Nanobody variants against an arachnid acylphosphatase

The target is an arachnid acylphosphatase: MYTSTAISSASTYHVSSISSSSPINRVLVQIDFEVFGDFSGVYFTKYAKEMSEKLGLKGWVMLSRRGTVIGQIQGEKEKIDEMALWLRLQGSPGSRIEHANFTNWQIIDSITYRNFSIRF

The starting nanobody, numbered sequentially along its chain, is: EVQLVESGGGLVKPGGSLRLSCAASGFTISSYYMAWFRQAPGKEREFVSAISKGGVRFYADSVKGRFTISRDNAKNSLYLQMNSLRAEDTAVYYCARLGSIRLSFGVSDVDYWGQGTLVTVSS

Predicted complex (target, then binder):
């Protein structure tokens, strides 16, 4: 049985629709994100780390040179969906989120990060 | 049969508080994203607040800092604590179960609505 890796790279996935119901099967997912907005003095990466840890997600987040927040998250699809919504719609207190891009969605066989880290 | 029954609406003066309740039956609320929407006279129904399956809370900008969504899984109930009420908060408030979410909470995301409870904020 083929993995979804080749299919995922051929059909870049943007998270635009998330199921509200509980899943029947647990599926592990990886996505990349980039969040656009004004993040001056709002500790966005700290809050993103805390939220990811609450949701049991692994990966990393950083403030990019162009002032966006970028990262990669791995975990159960349901929790990935919750984090994606938080990144798009809520963020840290005082942050102004203009939009978020989610790319490279793929089903993964196992979590490859040991923790969730802030990169510099 | 899925049912959502709101209560707790009423008349309140500006600056006052109300607590809305929504009793759910026919499903377990912790298995779904749950939300509050509202509809002011002559306006379209709009998002107020949501709570995810994992307990992540979301608020419309117009209510942040004043409203708090919560749920009680043992009572299968959803709540909206509304503080510092303003005249523009006057609306029929609806409890909602979300079916799918399009990275902005809208009426098209709702699969079941309650009947609504009226909140009137007037001096």
């Amino acid at each position: 049985m083929y993995t979804s890796t080749a299919i995922s790279s051929a059909s870049t996935y943007h998270v635009s629709s998330i199921s509200s119901s509980s899943p029947i099967n647990r599926v592990l997912v990886q996505i990349d994100f980039e969040v656009f907005g004004d993040f001056s003095g709002v500790y966005f990466t700290k809050y993103a780390k805390e939220m990811s840890e609450k949701l049991g997600l692994k990966g990393w987040v950083m403030l990019s040179r162009r002032g966006t927040v970028i990262g990669q998250i791995q975990g159960e699809k349901e929790k990935i969906d919750e984090m994606a919504l938080w990144l798009r719609l809520q963020g840290s207190p005082g942050s102004r989120i203009e939009h978020a891009n989610f790319t490279n969605w793929q089903i993964i066989d196992s979590i490859t990060y040991r923790n969730f880290s802030i990169r510099f | 049969e899925v049912q959502l029954v709101e209560s707790g609406g009423g008349l309140v003066k500006p600056g006052g508080s109300l607590r809305l309740s929504c009793a759910a039956s026919g499903f377990t609320i912790s298995s779904y994203y749950m939300a509050w929407f509202r509809q002011a006279p002559g306006k379209e129904r709009e998002f107020v607040s949501a709570i995810s399956k994992g307990g992540v809370r979301f608020y419309a900008d117009s209510v942040k800092g004043r409203f708090t969504i919560s749920r009680d899984n043992a009572k299968n109930s959803l709540y909206l604590q509304m503080n510092s009420l303003r005249a523009e908060d006057t609306a029929v408030y609806y409890c909602a179960r979300l079916g799918s979410i399009r990275l902005s909470f809208g009426v098209s995301d709702v699969d079941y609505w309650g009947q609504g409870t009226l909140v009137t904020v007037s001096s």

None of these binders has been made or tested, so all structures and binding effects are predictions.

The first mutant changes R to P at position 57, in CDR2, which presumably makes it a poorer binder than the start. R57 only grazes target Q90, yet with proline no reliable complex emerges. Proline may distort the backbone between binder V56 and F58, which both rest on the target's helices.

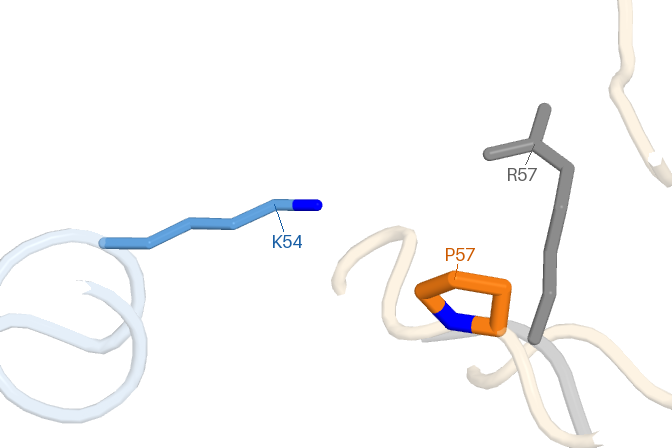
R to P at position 57, with the old side chain in gray, the new one in orange and target K54 in blue. Only one of the repeated predictions is pictured each time, with dashes for its possible hydrogen bonds; the description keeps to bonds found in a majority of the models.

For K to T at position 53 with L to S at position 98, the predicted binding outlook is strongly negative. In CDR2, K53 forms a salt bridge with target E78 and hydrogen bonds to the backbone of target S20 and S21. In CDR3, the L98 backbone bonds to that same S20. The mutant cannot be placed with confidence. Threonine lacks lysine's charge and reach, though either edit could be responsible.

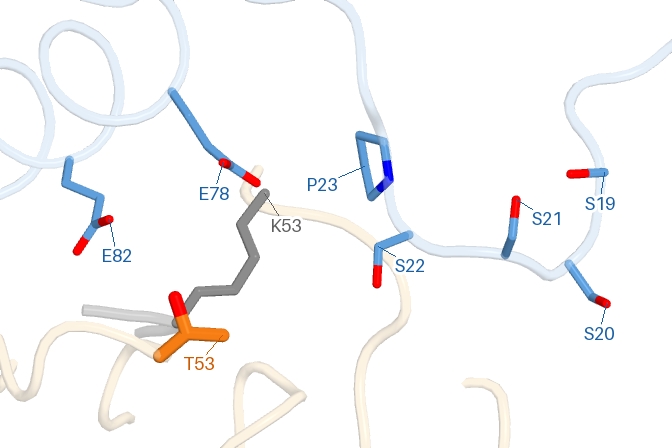
K to T at position 53, near target S20, S21 and E78.

Swapped into the running best, still the start, L to V at position 98 is predicted to impair binding. Valine could in principle keep the backbone bond to target S20, but the model finds no dependable pose. Branching so close to the backbone may disturb the shape of CDR3.

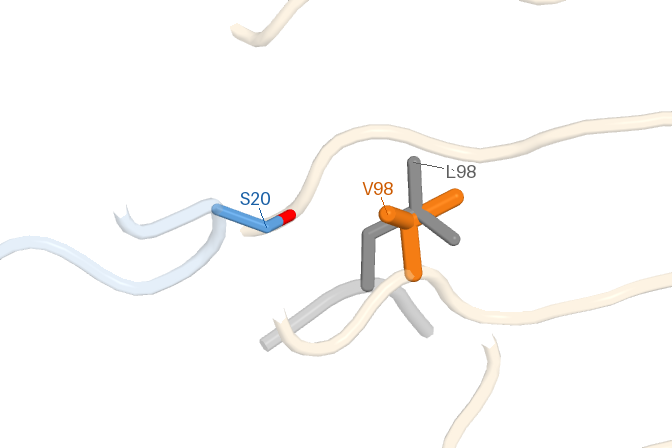
L to V at position 98, beside target S20.

Set against the running best, G to M at position 54 with V to Y at position 56 is computed to be far worse. These CDR2 residues face the helices: the G54 backbone bonds to target E82, and V56 nestles against target M51, L55 and W86. No convincing complex forms, perhaps because one or both bulky replacements crowd this surface.

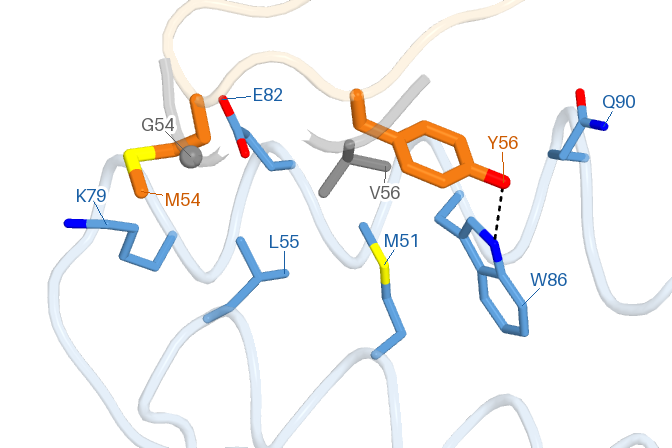
G to M at position 54 and V to Y at position 56, among target M51, L55, E82 and W86.

The mutant with S to G at position 100 is expected to bind tighter than the running best. This CDR3 residue only brushes the target, at I18 and S20 before and at H14 and V15 after. The pose shifts, and binder Y33 gains packing on target V15 and S17 plus a backbone bond to S17. Glycine's flexibility may ease this move along the target's loop. The edit is carried forward.

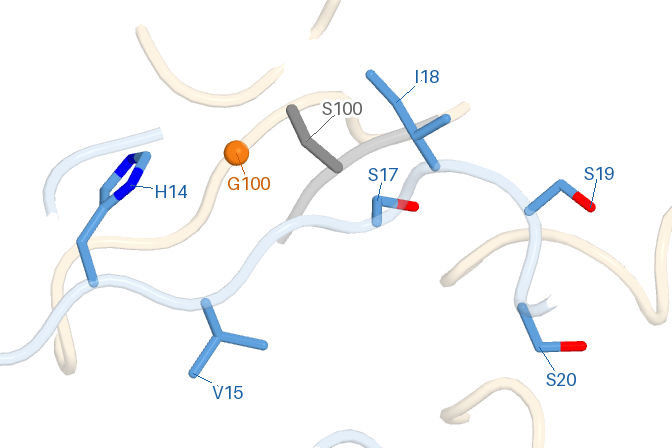
S to G at position 100, with target H14, V15, I18 and S20.

In terms of binding, S to A at position 52 with L to H at position 98 presumably leaves the binder far inferior to the running best. S52 hydrogen bonds to target E82, and the L98 backbone now bonds to target S17. Alanine has no hydroxyl to offer the carboxylate, and histidine may unsettle CDR3. The mutant's placement is uncertain, and the two effects cannot be separated.

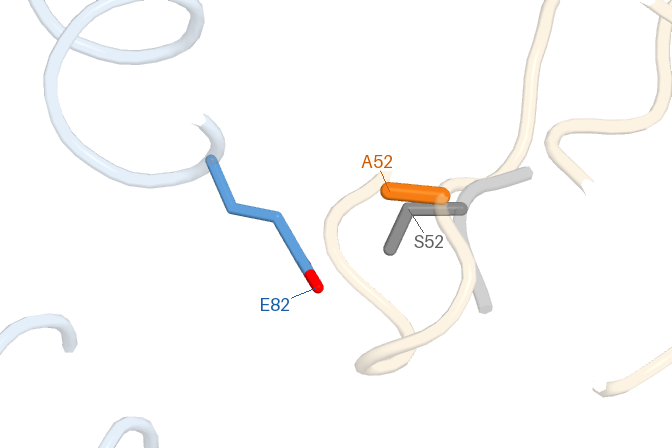
S to A at position 52, next to target E82.

With Y to F at position 33 and I to D at position 101, the outlook is for much weaker predicted binding. In CDR1, F33 keeps tyrosine's contact with target L85 but loses target V15 and S17. I101 pairs its backbone with target V15 and leans on L85, whereas D101 holds no lasting contact. The pose shifts, and binder Y32 and K53 lose contacts with the target's loop. A charge beside these hydrophobic residues is plausibly costly, though neither edit is isolated.

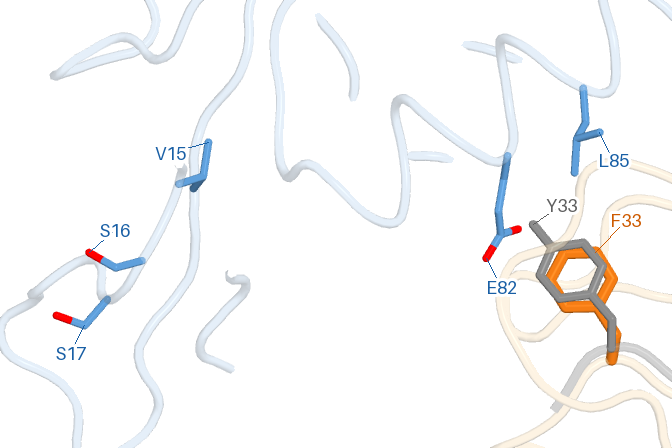
Y to F at position 33, with target V15, S17 and L85.

Introduced alone, Y to V at position 33 sharply reduces predicted binding relative to the running best. Tyrosine spans target V15 and S17 in the loop and L85 on a helix. Valine is probably too short to bridge them, and the mutant has no trustworthy pose.

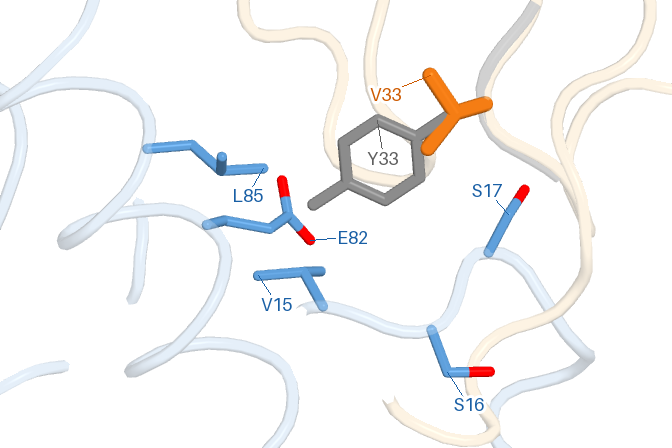
Y to V at position 33, laid onto the earlier design's pose, with target V15, S17 and L85.

Compared with the running best, G to S at position 54 is computed to be far better. Serine keeps the backbone bond to target E82 and adds a side-chain hydrogen bond to the same residue. A small hydroxyl seems well matched to this carboxylate, which binder S52 also engages. The edit joins G100 in the running best.

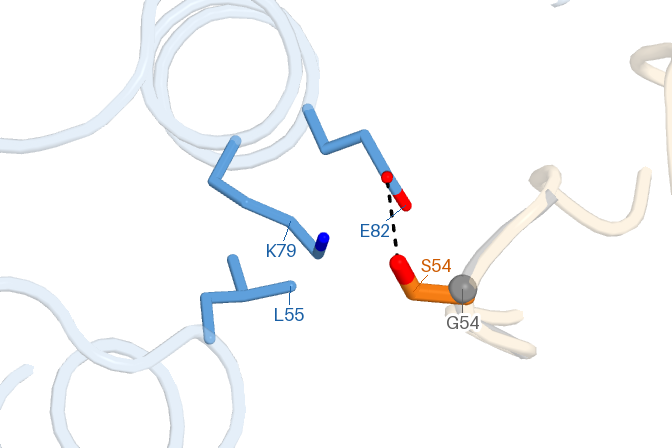
G to S at position 54, with target L55, K79 and E82.

The mutant with I to L at position 101 and the running best are expected to bind about equally. Both residues pair backbones with target V15 and pack against V15 and L85, so either hydrophobic shape appears to fit. Nearby, binder L103 trades target R88 for A84. The edit is not kept.

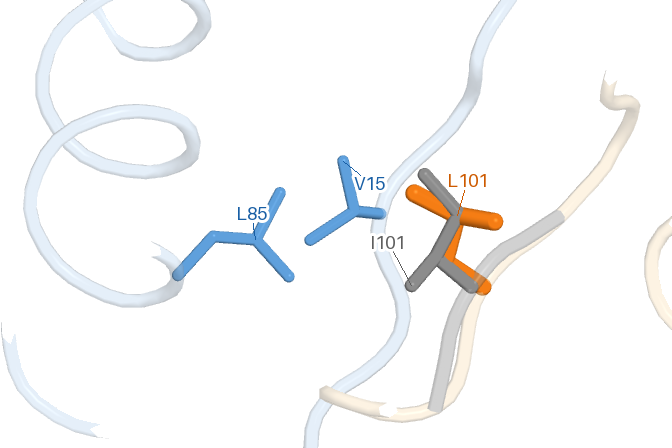
I to L at position 101, with target V15 and L85.

Changing K to H at position 53 and F to G at position 105 presumably makes a much poorer binder than the running best. K53 bonds to the backbone of target S16 and S17 and pairs with E78, while F105 in CDR3 covers target L89. Histidine is shorter and mostly neutral, and glycine offers no side chain for packing. Either loss could explain why no reliable complex is found.

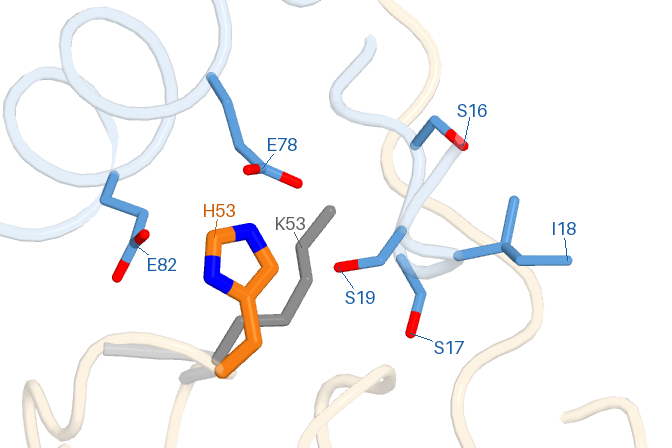
K to H at position 53, laid onto the earlier design's pose, with target S16, S17 and E78.

For G to S at position 100 with I to L at position 101, the predicted binding outlook is positive. S100 lightly touches target H14 as well as the V15 that glycine brushes, and L101 keeps isoleucine's contacts. Binder L103 gains target A84, while binder R102 loses a hydrogen bond to target H14. These contacts do not clearly explain the gain. Since leucine alone is neutral and glycine is favored in an earlier background, the preference at position 100 may depend on other residues. Both edits are carried forward with S54.

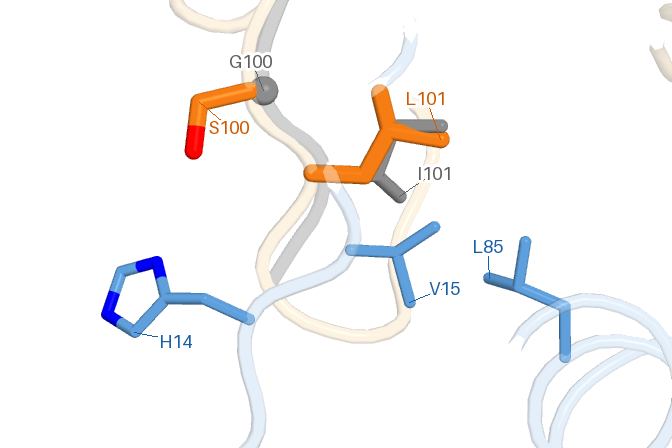
G to S at position 100 and I to L at position 101, with target H14, V15 and L85.

Placed in this running best, Y to F at position 33 with L to I at position 101 is predicted to weaken binding. Position 101 keeps its contacts. F33 still lies against target S17 and L85 and adds E82, but loses target V15 and the backbone bond to S17. Binder Y32 and K53 also lose packing on target I18 and S17, respectively. Tyrosine may seat the target's loop better, although the accompanying edit could contribute.

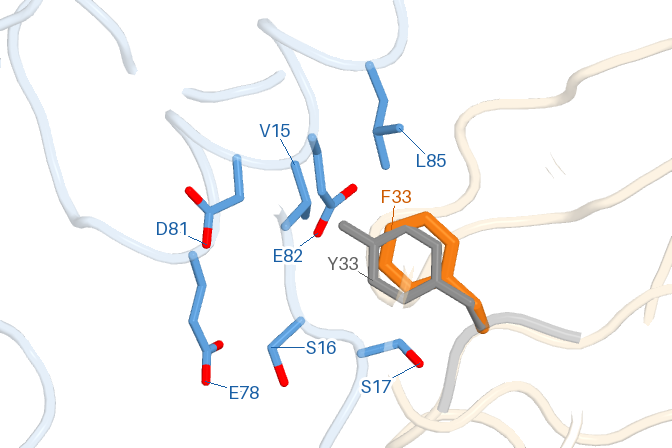
Y to F at position 33, with target V15, S17, E82 and L85.

Against the running best, S to G at position 104 is computed to be far worse. This CDR3 residue only skims the target, at L85 and L89 as serine and at R88 and L89 as glycine. However, its binder neighbor L103 loses target A10 and A84. Serine may restrain the loop so that L103 stays seated.

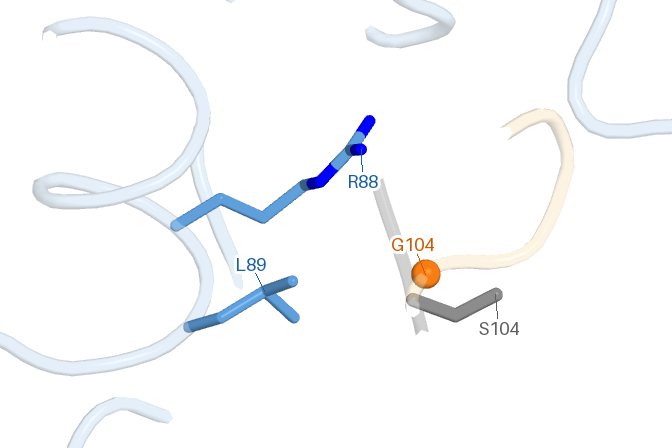
S to G at position 104, near target R88 and L89.

The mutant with R to Y at position 102 is expected to bind about as well as the running best. Either CDR3 side chain lies against target H14. Binder S100 gains a hydrogen bond to that histidine without evident benefit, and the edit is not kept.

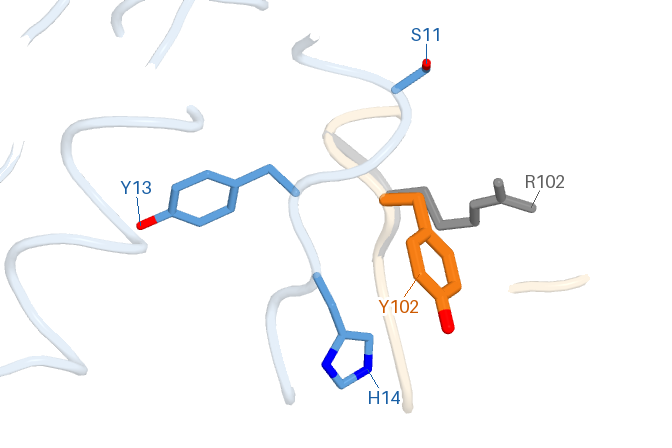
R to Y at position 102, with target S11, Y13 and H14.

The best design overall differs from the start by G to S at position 54 and I to L at position 101. Its interface is modelled with confidence, and it is predicted to bind far better than the start.

Its sequence is: EVQLVESGGGLVKPGGSLRLSCAASGFTISSYYMAWFRQAPGKEREFVSAISKSGVRFYADSVKGRFTISRDNAKNSLYLQMNSLRAEDTAVYYCARLGSLRLSFGVSDVDYWGQGTLVTVSS

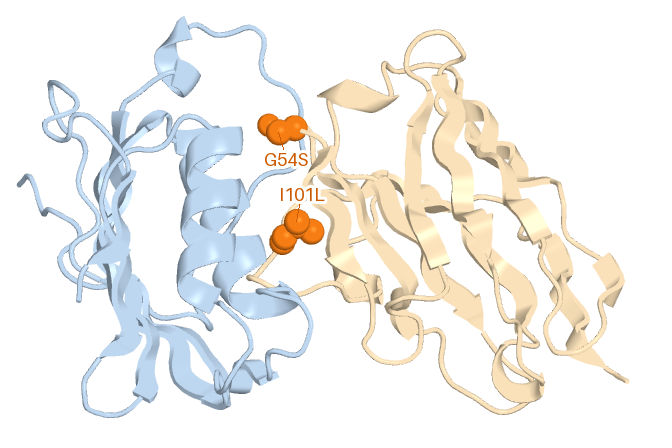
The whole final complex, with the target in pale blue, the binder in pale orange and the side chains that differ from the start as orange spheres.

Against this target, the predictions favor a CDR2 that complements the acidic patch, with small hydroxyl side chains at binder positions 52 and 54 for target E82 and a long, positive K53 for target E78. The helices' hydrophobic face, including target M51, L85, W86 and L89, suits nonpolar partners such as binder V56, F58, L103 and F105. Tyrosine at position 33 and an aliphatic residue at 101, leucine in the best design, link target L85 to the loop around target V15 and S17. Binder positions 98, 99 and 101 hold that loop through backbone hydrogen bonds.

The predictions disfavor valine at binder position 33 or 98, proline at 57 and glycine at 104, even though the original residues at 57 and 104 hardly meet the target. On the less direct evidence of paired edits, they also argue against bulk at 54 and 56, a negative charge at 101, phenylalanine at 33, and giving up S52, K53 or F105.